User: The target is the prevent-host-death protein from Curtobacterium: MTRRDGKPLVLTTKERSDDDEAVLDIAAQLIAAVTVNEHLPLHDRLAIPYPWLKMLSRADQQQFAREIVDVARGSFSLRQPRRLLLEMQAWRNSAEAIAAGWETTEPELLDEPVVVEKP

The starting minibinder is: SLYRISARVTKPQLPVLKSALEQLARGEFYIPESLQKPSFRLLQEIAERSRVVSVTIEEGDDTADVTIILD

Backbone model:
Amino acid sequence: MTRRDGKPLVLTTKERSDDDEAVLDIAAQLIAAVTVNEHLPLHDRLAIPYPWLKMLSRADQQQFAREIVDVARGSFSLRQPRRLLLEMQAWRNSAEAIAAGWETTEPELLDEPVVVEKP
Amino acid sequence: SLYRISARVTKPQLPVLKSALEQLARGEFYIPESLQKPSFRLLQEIAERSRVVSVTIEEGDDTADVTIILD
């Protein structure tokens, strides 16, 4: 779509625009973590902007640090940067489940699953 | 036919349940070993094999009863 003044425009949703900003924020934090405080392990550096990482085991925190950098490189190389946002959200969801006690307390089924029919 | 599943969750677990169903269906949920539980296997089966028709939530003080209707 081109406006009267000759500059091309892009139509997008608020959700997509917010996601693009979130991707840029994550990318900036990864760059900062990789380049600052190099005497700390990367997962400890990443836990500064993402303190929910501390809900995960140390082994999972280390795996997060390795995988998120690889996802960032791959997703940007493929021009699919929203994959980075989705991967970060996936790890955050796991940390939230642990913080909610799911590791130690499973939901209780109230009855057996049943087939229901429409009237 | 439709299927009904009813479960009781704690209040903190409720938003995680909603988010987990979406993420598992897309294969975007990392499941660490400490969460490899029967409840997550059930969520994964729901997310991969069924279409959620409705979710009804009855909240109490500390828990919520969640009913999921599947097609």
């Amino acid at each position: 779509m081109t406006r009267r003044d000759g500059k091309p425009l892009v139509l997008t949703t608020k959700e997509r625009s917010d996601d693009d900003e979130a991707v840029l924020d994550i990318a900036a934090q990864l760059i900062a973590a990789v380049t600052v405080n190099e005497h700390l392990p990367l997962h400890d550096r990443l836990a500064i902007p993402y303190p929910w990482l501390k809900m995960l085991s140390r082994a999972d925190q280390q795996q997060f640090a390795r995988e998120i950098v690889d996802v960032a490189r791959g997703s940007f190389s493929l021009r699919q940067p929203r994959r980075l946002l989705l991967e970060m959200q996936a790890w955050r969801n796991s940390a939230e489940a642990i913080a909610a006690g799911w590791e130690t307390t499973e939901p209780e089924l109230l009855d057996e699953p049943v087939v229901v029919e429409k009237p | 036919s439709l299927y009904r599943i009813s479960a009781r969750v704690t209040k903190p677990q409720l938003p995680v349940l909603k988010s987990a169903l979406e993420q598992l269906a897309r294969g975007e949920f990392y499941i660490p070993e400490s969460l490899q539980k029967p409840s997550f296997r059930l969520l994964q089966e729901i997310a991969e094999r069924s279409r959620v028709v409705s979710v009804t939530i009855e909240e109490g003080d500390d828990t919520a009863d969640v009913t999921i209707i599947l097609d």

Advisor: Every structure and outcome here comes from computational prediction, not from an assay.

User: The first step is S1E/A7F/R8K. The binder's S1 grazes the target's V115 and V116, while its strand residues A7 and R8 rest on target L109 and L110, with R8 also pairing its backbone with E108. Is the variant predicted to be a stronger partner than the parent sequence?

Advisor: No, a weaker one, so the parent stays. The complex cannot be modelled with confidence. Phenylalanine may crowd the paired strands, but no substitution can be singled out.

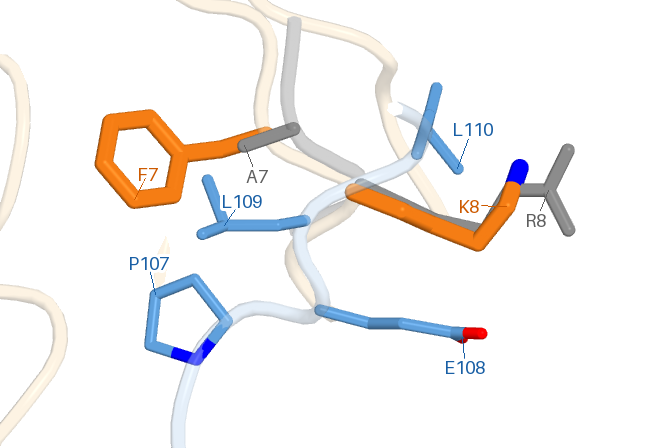
R8K and A7F beside target residues P107 to L110, with old side chains gray, new ones orange and the target's residues blue. In every panel, a dashed line is a polar contact in that particular model; the text counts only contacts that most of the models share.

User: Binder L17, in the first helix, touches target W102, loop residue Y30 meets W91 and S94, and strand residue D65 touches L110. Does L17Q/Y30W/D65Y retain less predicted affinity?

Advisor: Yes, less, and it is dropped. No reliable pose emerges, so it is unclear whether the polar glutamine or either larger ring is responsible.

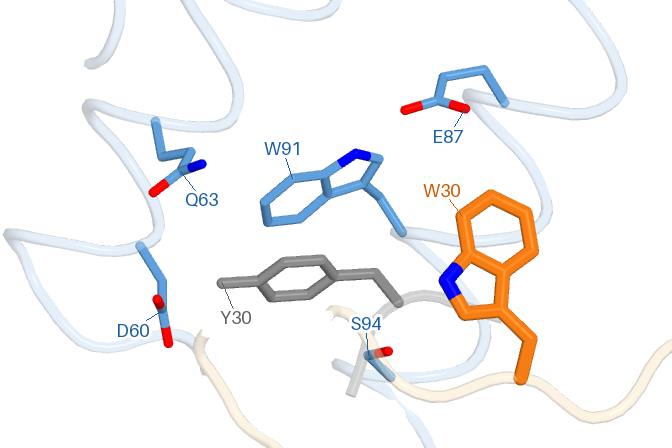
Y30W with target residues including E87, W91 and S94.

User: Binder S6 pairs its backbone with target L110, F29 lies against N93 and S94, and Y30 against W91. Rank S6E/F29L/Y30E against the parent sequence.

Advisor: The parent is predicted to bind far more strongly and stays. The variant's placement is uncertain. It removes two aromatic rings and adds two acids against an already acidic target, and either could hurt.

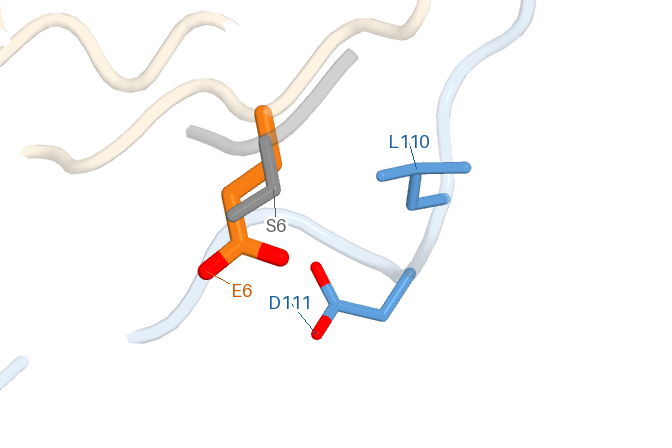
S6E beside target L110 and D111.

User: Binder L2 pairs with target V116 and touches K118, while helix residue Q13 rests on W102 and hydrogen-bonds to the T105 backbone. Before I order L2A/Q13N/Y30E, is it expected to hurt binding?

Advisor: Yes, predicted binding suffers badly, with no dependable pose, and the parent stays. Y30E appears in both large declines, which makes it a suspect, though shortening the other two side chains could also cost contact.

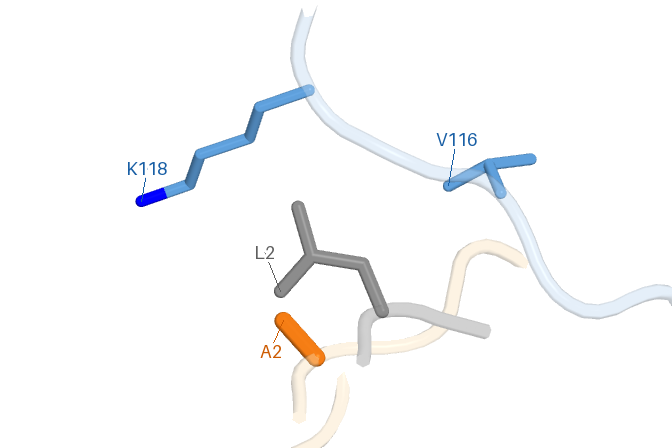
L2A beside target V116 and K118.

User: Binder S50, in the second strand, has no consistent contact with the target. What would you anticipate from S50T?

Advisor: A large predicted improvement, and this becomes the parent sequence. T50 makes no consistent contact either, yet the interface rearranges. Binder E28 gains a salt bridge with target R82 and Y3 reaches P113, while binder S6, P12 and L17 lose packing contacts. Threonine favors strands and may steady the fold, but the contacts do not establish the cause.

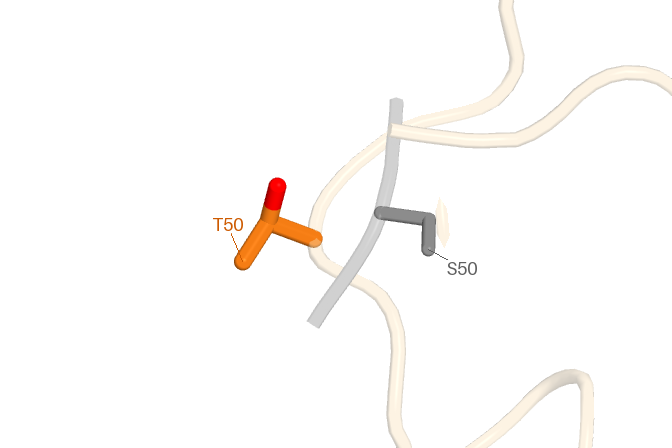
S50T, with no target residue close enough to draw.

User: Besides bridging to target R82, the binder's loop residue E28 touches L86 and sits near the like-charged E15. Say what E28L does to the modelled interaction.

Advisor: It loosens it greatly, so E28 stays. Leucine still touches target L86 but cannot pair with R82. The salt bridge apparently outweighs any repulsion from E15.

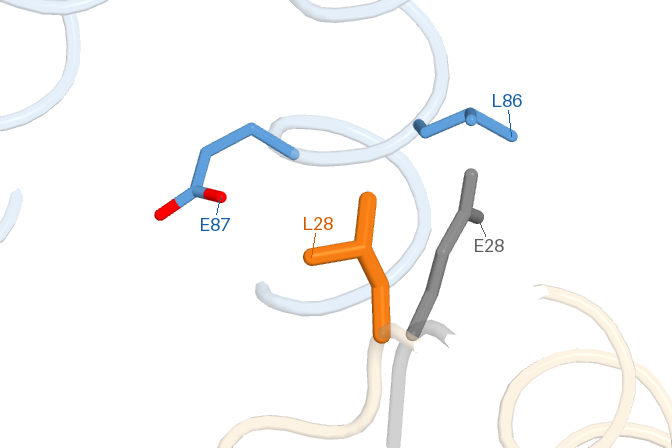
E28L beside target L86 and E87.

User: Binder Y3, in the first strand, lies along target P113, V114 and V115. Does Y3L give the target a stronger partner in the prediction?

Advisor: No, a much weaker one, and Y3 stays. Leucine touches the same residues, but the binder's distant E28 and Y30 lose their contacts with target R82 and L86. Tyrosine may help set how the whole binder sits.

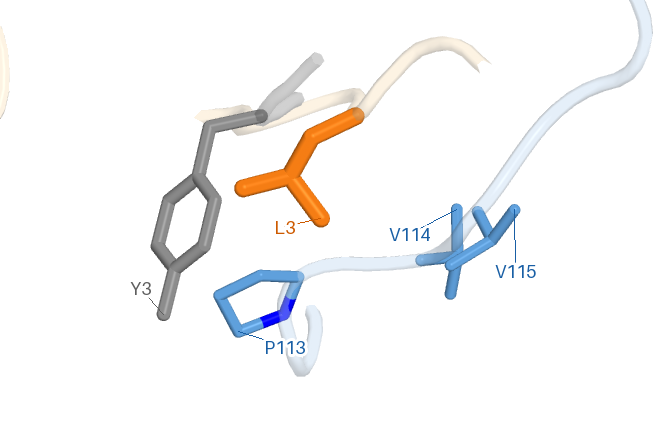
Y3L against target P113, V114 and V115.

User: Binder A7 rests on target L109. Does A7I retain less predicted affinity?

Advisor: No, about the same, so the parent is kept. Isoleucine touches target E108 as well as L109. A branched side chain seems to fit this strand position without adding a clear benefit.

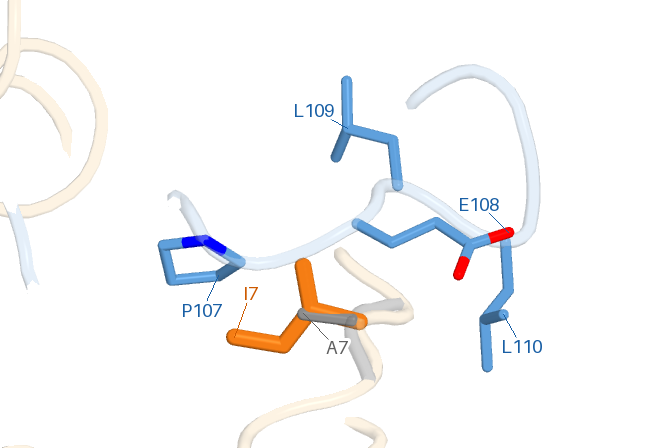
A7I beside target residues P107 to L110.

User: Binder R8 pairs with target E108 and touches L110, loop residue F40 sits among S94, A97, I98 and W102, and E45, in the second helix, grazes P113. Which is predicted to bind more strongly, R8A/F40M/E45Q or the parent sequence?

Advisor: Neither; they look equivalent, and the parent stays. A8 keeps the backbone pairing and L110 contact, M40 keeps all but S94, and Q45 still grazes P113. Arginine thus seems dispensable and methionine a passable stand-in for the ring, though opposing effects could cancel.

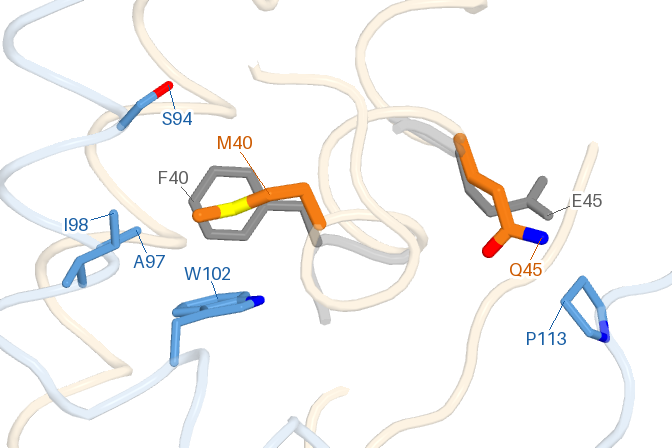
F40M and E45Q with target S94, A97, I98, W102 and P113.

User: Binder R4 rests on target V114 and hydrogen-bonds to it backbone to backbone. Before R4P goes on the order sheet, does it hurt predicted binding?

Advisor: Yes, severely, so R4 stays. The binder shifts, P4 only brushes target E112 and P113, and binder L2 loses its pairing with V116. Proline has no backbone NH to donate, which probably unzips this end of the paired strands.

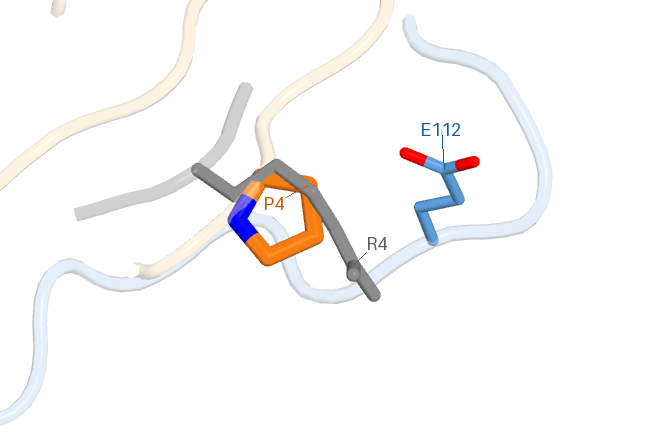
R4P near target E112.

User: Binder S1 skims target V115 and V116, A7 touches L109, and loop residue P32 rests on A90 and W91. What would you anticipate from S1D/A7P/P32D?

Advisor: A steep predicted decline, leaving the parent in place. There is no trustworthy pose to inspect. Proline could distort the strand, and aspartate suits a nonpolar patch poorly, but their effects cannot be separated.

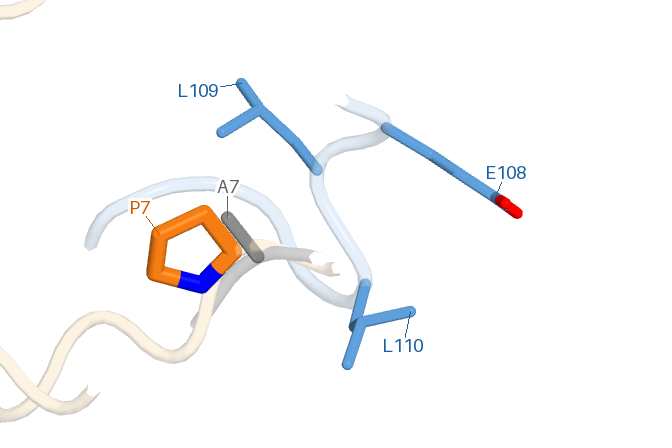
A7P beside target E108, L109 and L110.

User: Back to binder Y3, along target P113 to V115. Say what Y3W does to the modelled interaction.

Advisor: It loosens it sharply, so Y3 is kept. Tryptophan touches the same residues, yet the binder's contacts with target R82 and L86 vanish, as with leucine. Neither greasiness nor an aromatic ring seems sufficient. Tyrosine's shape or hydroxyl may matter, though the local contacts do not show how.

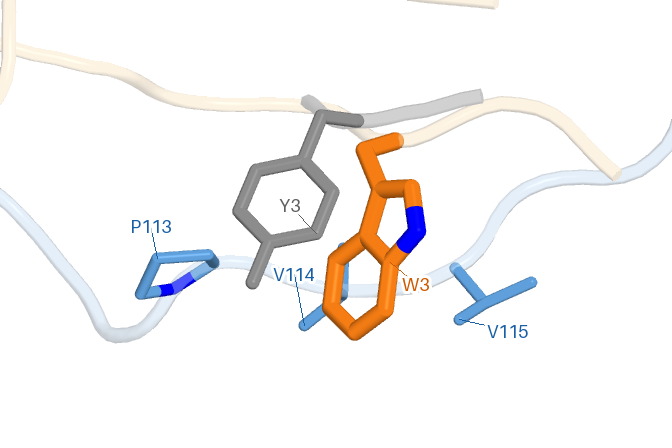
Y3W against target P113, V114 and V115.

User: In the binder's loop, L35 touches target D60 and W91, and S39 touches E103. Binder E45 grazes P113. Is L35Y/S39Y/E45R predicted to make a stronger partner?

Advisor: Yes, a stronger one, and it becomes the parent sequence. Y35 adds target L56 and S94, Y39 spreads over I98, W102, E103 and E106, and R45 settles on P113. Binder R41 gains a salt bridge with target E106, while binder K37 loses one with E103. Broader packing and added positive charge plausibly suit this acidic surface, but no single substitution can take the credit.

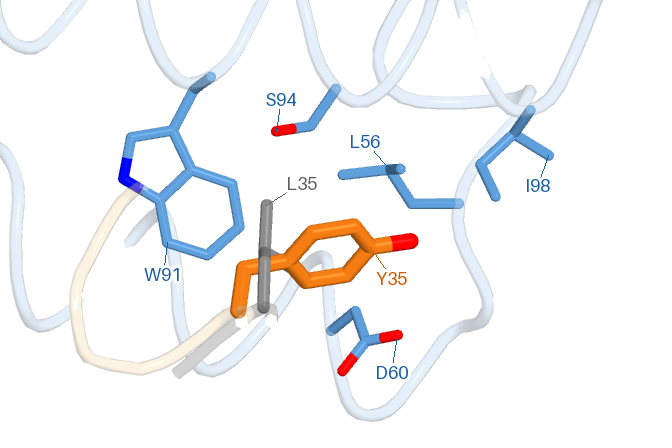
L35Y among target L56, D60, W91, S94 and I98.

User: With binder Y39 covering target I98, W102, E103 and E106, does Y39N retain less predicted affinity?

Advisor: Yes, less, so Y39 stays. Asparagine hydrogen-bonds to the backbone of target W102 and E103 and still touches E106, but no longer reaches I98. Those bonds apparently do not make up for the ring's broad packing.

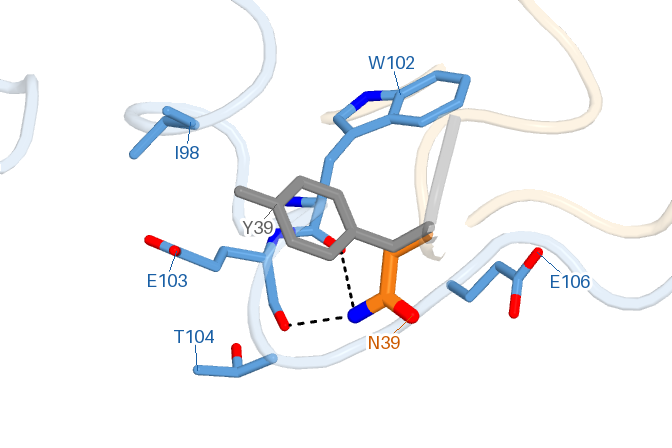
Y39N with target residues including I98, W102, E103 and E106.

User: Binder Y35 touches target L56, D60, W91 and S94. Rank Y35W against the parent sequence.

Advisor: The parent binds more strongly in the prediction and is kept. Tryptophan holds those contacts and adds target I98, but binder Q13, V16 and L42 lose contacts with target A100, E96 and L109, respectively. The bigger ring may nudge the helices out of place.

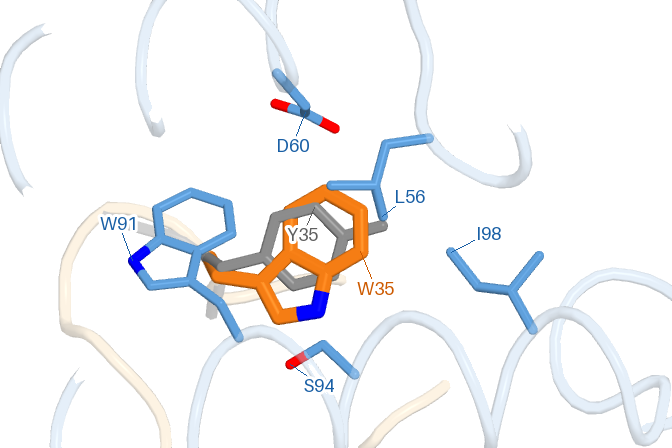
Y35W among target L56, D60, W91, S94 and I98.

User: Binder R8 still pairs with target E108 and touches L110. Before I order R8E, is it expected to hurt binding?

Advisor: Yes, predicted binding suffers greatly, and R8 stays. E8 has no lasting contact, and the strands slip by two residues: binder L2 now pairs with target V114, and binder R4 with E112. Since alanine kept the pairing in an earlier step, repulsion from the acidic stretch around target E108 is a likelier cause than losing arginine.

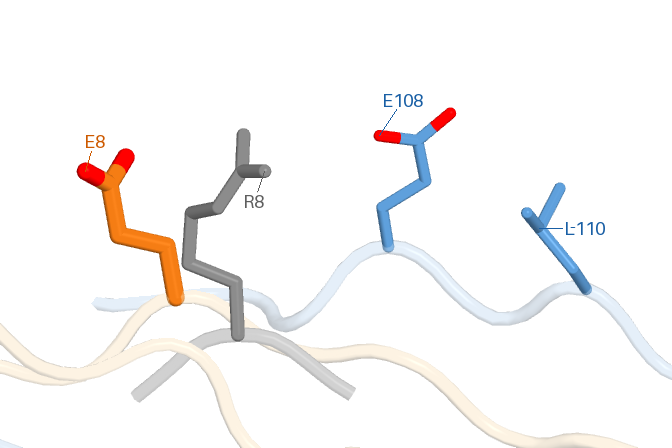
R8E beside target E108 and L110.

User: Binder F40 nestles among target S94, A97, I98 and W102. What would you anticipate from F40V?

Advisor: A large predicted decline, so F40 stays. Valine only brushes target A97, and binder Q13 loses its hold on A100 and P107. Methionine preserved most of this packing, so the site seems to need a nonpolar side chain with enough reach.

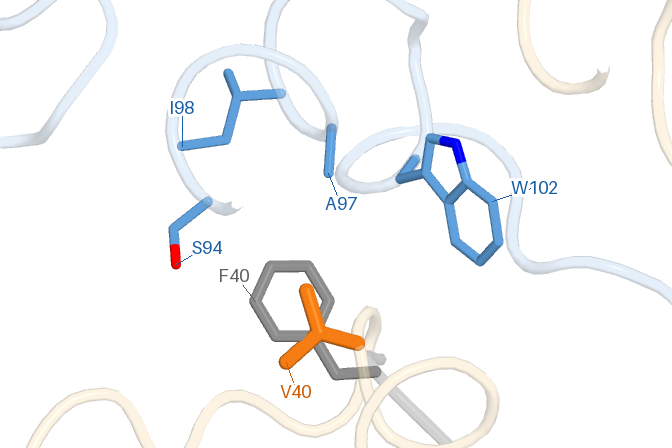
F40V with target S94, A97, I98 and W102.

User: Which design comes out best overall?

Advisor: The one carrying L35Y/S39Y/E45R/S50T, which has a confidently modelled interface and is predicted to bind far better than the start.

Its sequence is: SLYRISARVTKPQLPVLKSALEQLARGEFYIPESYQKPYFRLLQRIAERTRVVSVTIEEGDDTADVTIILD

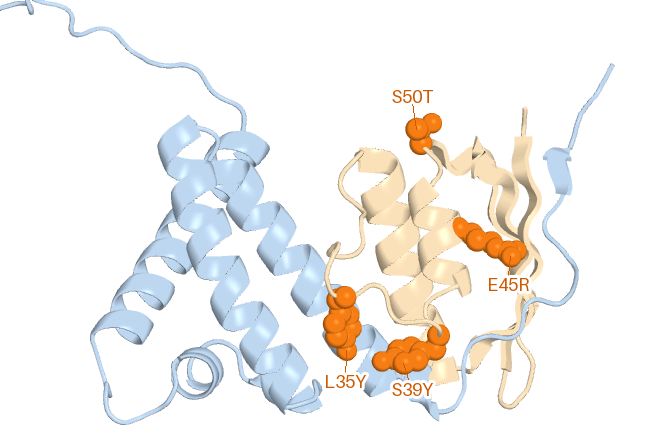
The whole final complex, with the target pale blue, the binder pale orange and side chains that differ from the start as orange spheres.

User: What does this target want from a binder?

Advisor: The predictions favor a strand whose positions 2, 4, 6 and 8 pair backbones with target V116, V114, L110 and E108. Within that strand they favor tyrosine at 3, tolerate alanine or isoleucine at 7, and disfavor proline at 4 and glutamate at 8.

In the binder's loop, they favor glutamate at 28 facing target R82, tyrosine at 35 against L56 and W91, tyrosine at 39 over I98 and W102, and phenylalanine or perhaps methionine at 40. Binder Q13 and Y30 add hydrogen bonds and R41 a salt bridge, though none is varied alone. Threonine is favored at 50, away from the interface.

They argue against leucine at 28, against shrinking 39 or 40 to asparagine or valine, and against leucine at 3 or tryptophan at 3 or 35, where local contacts survive but distant ones are lost.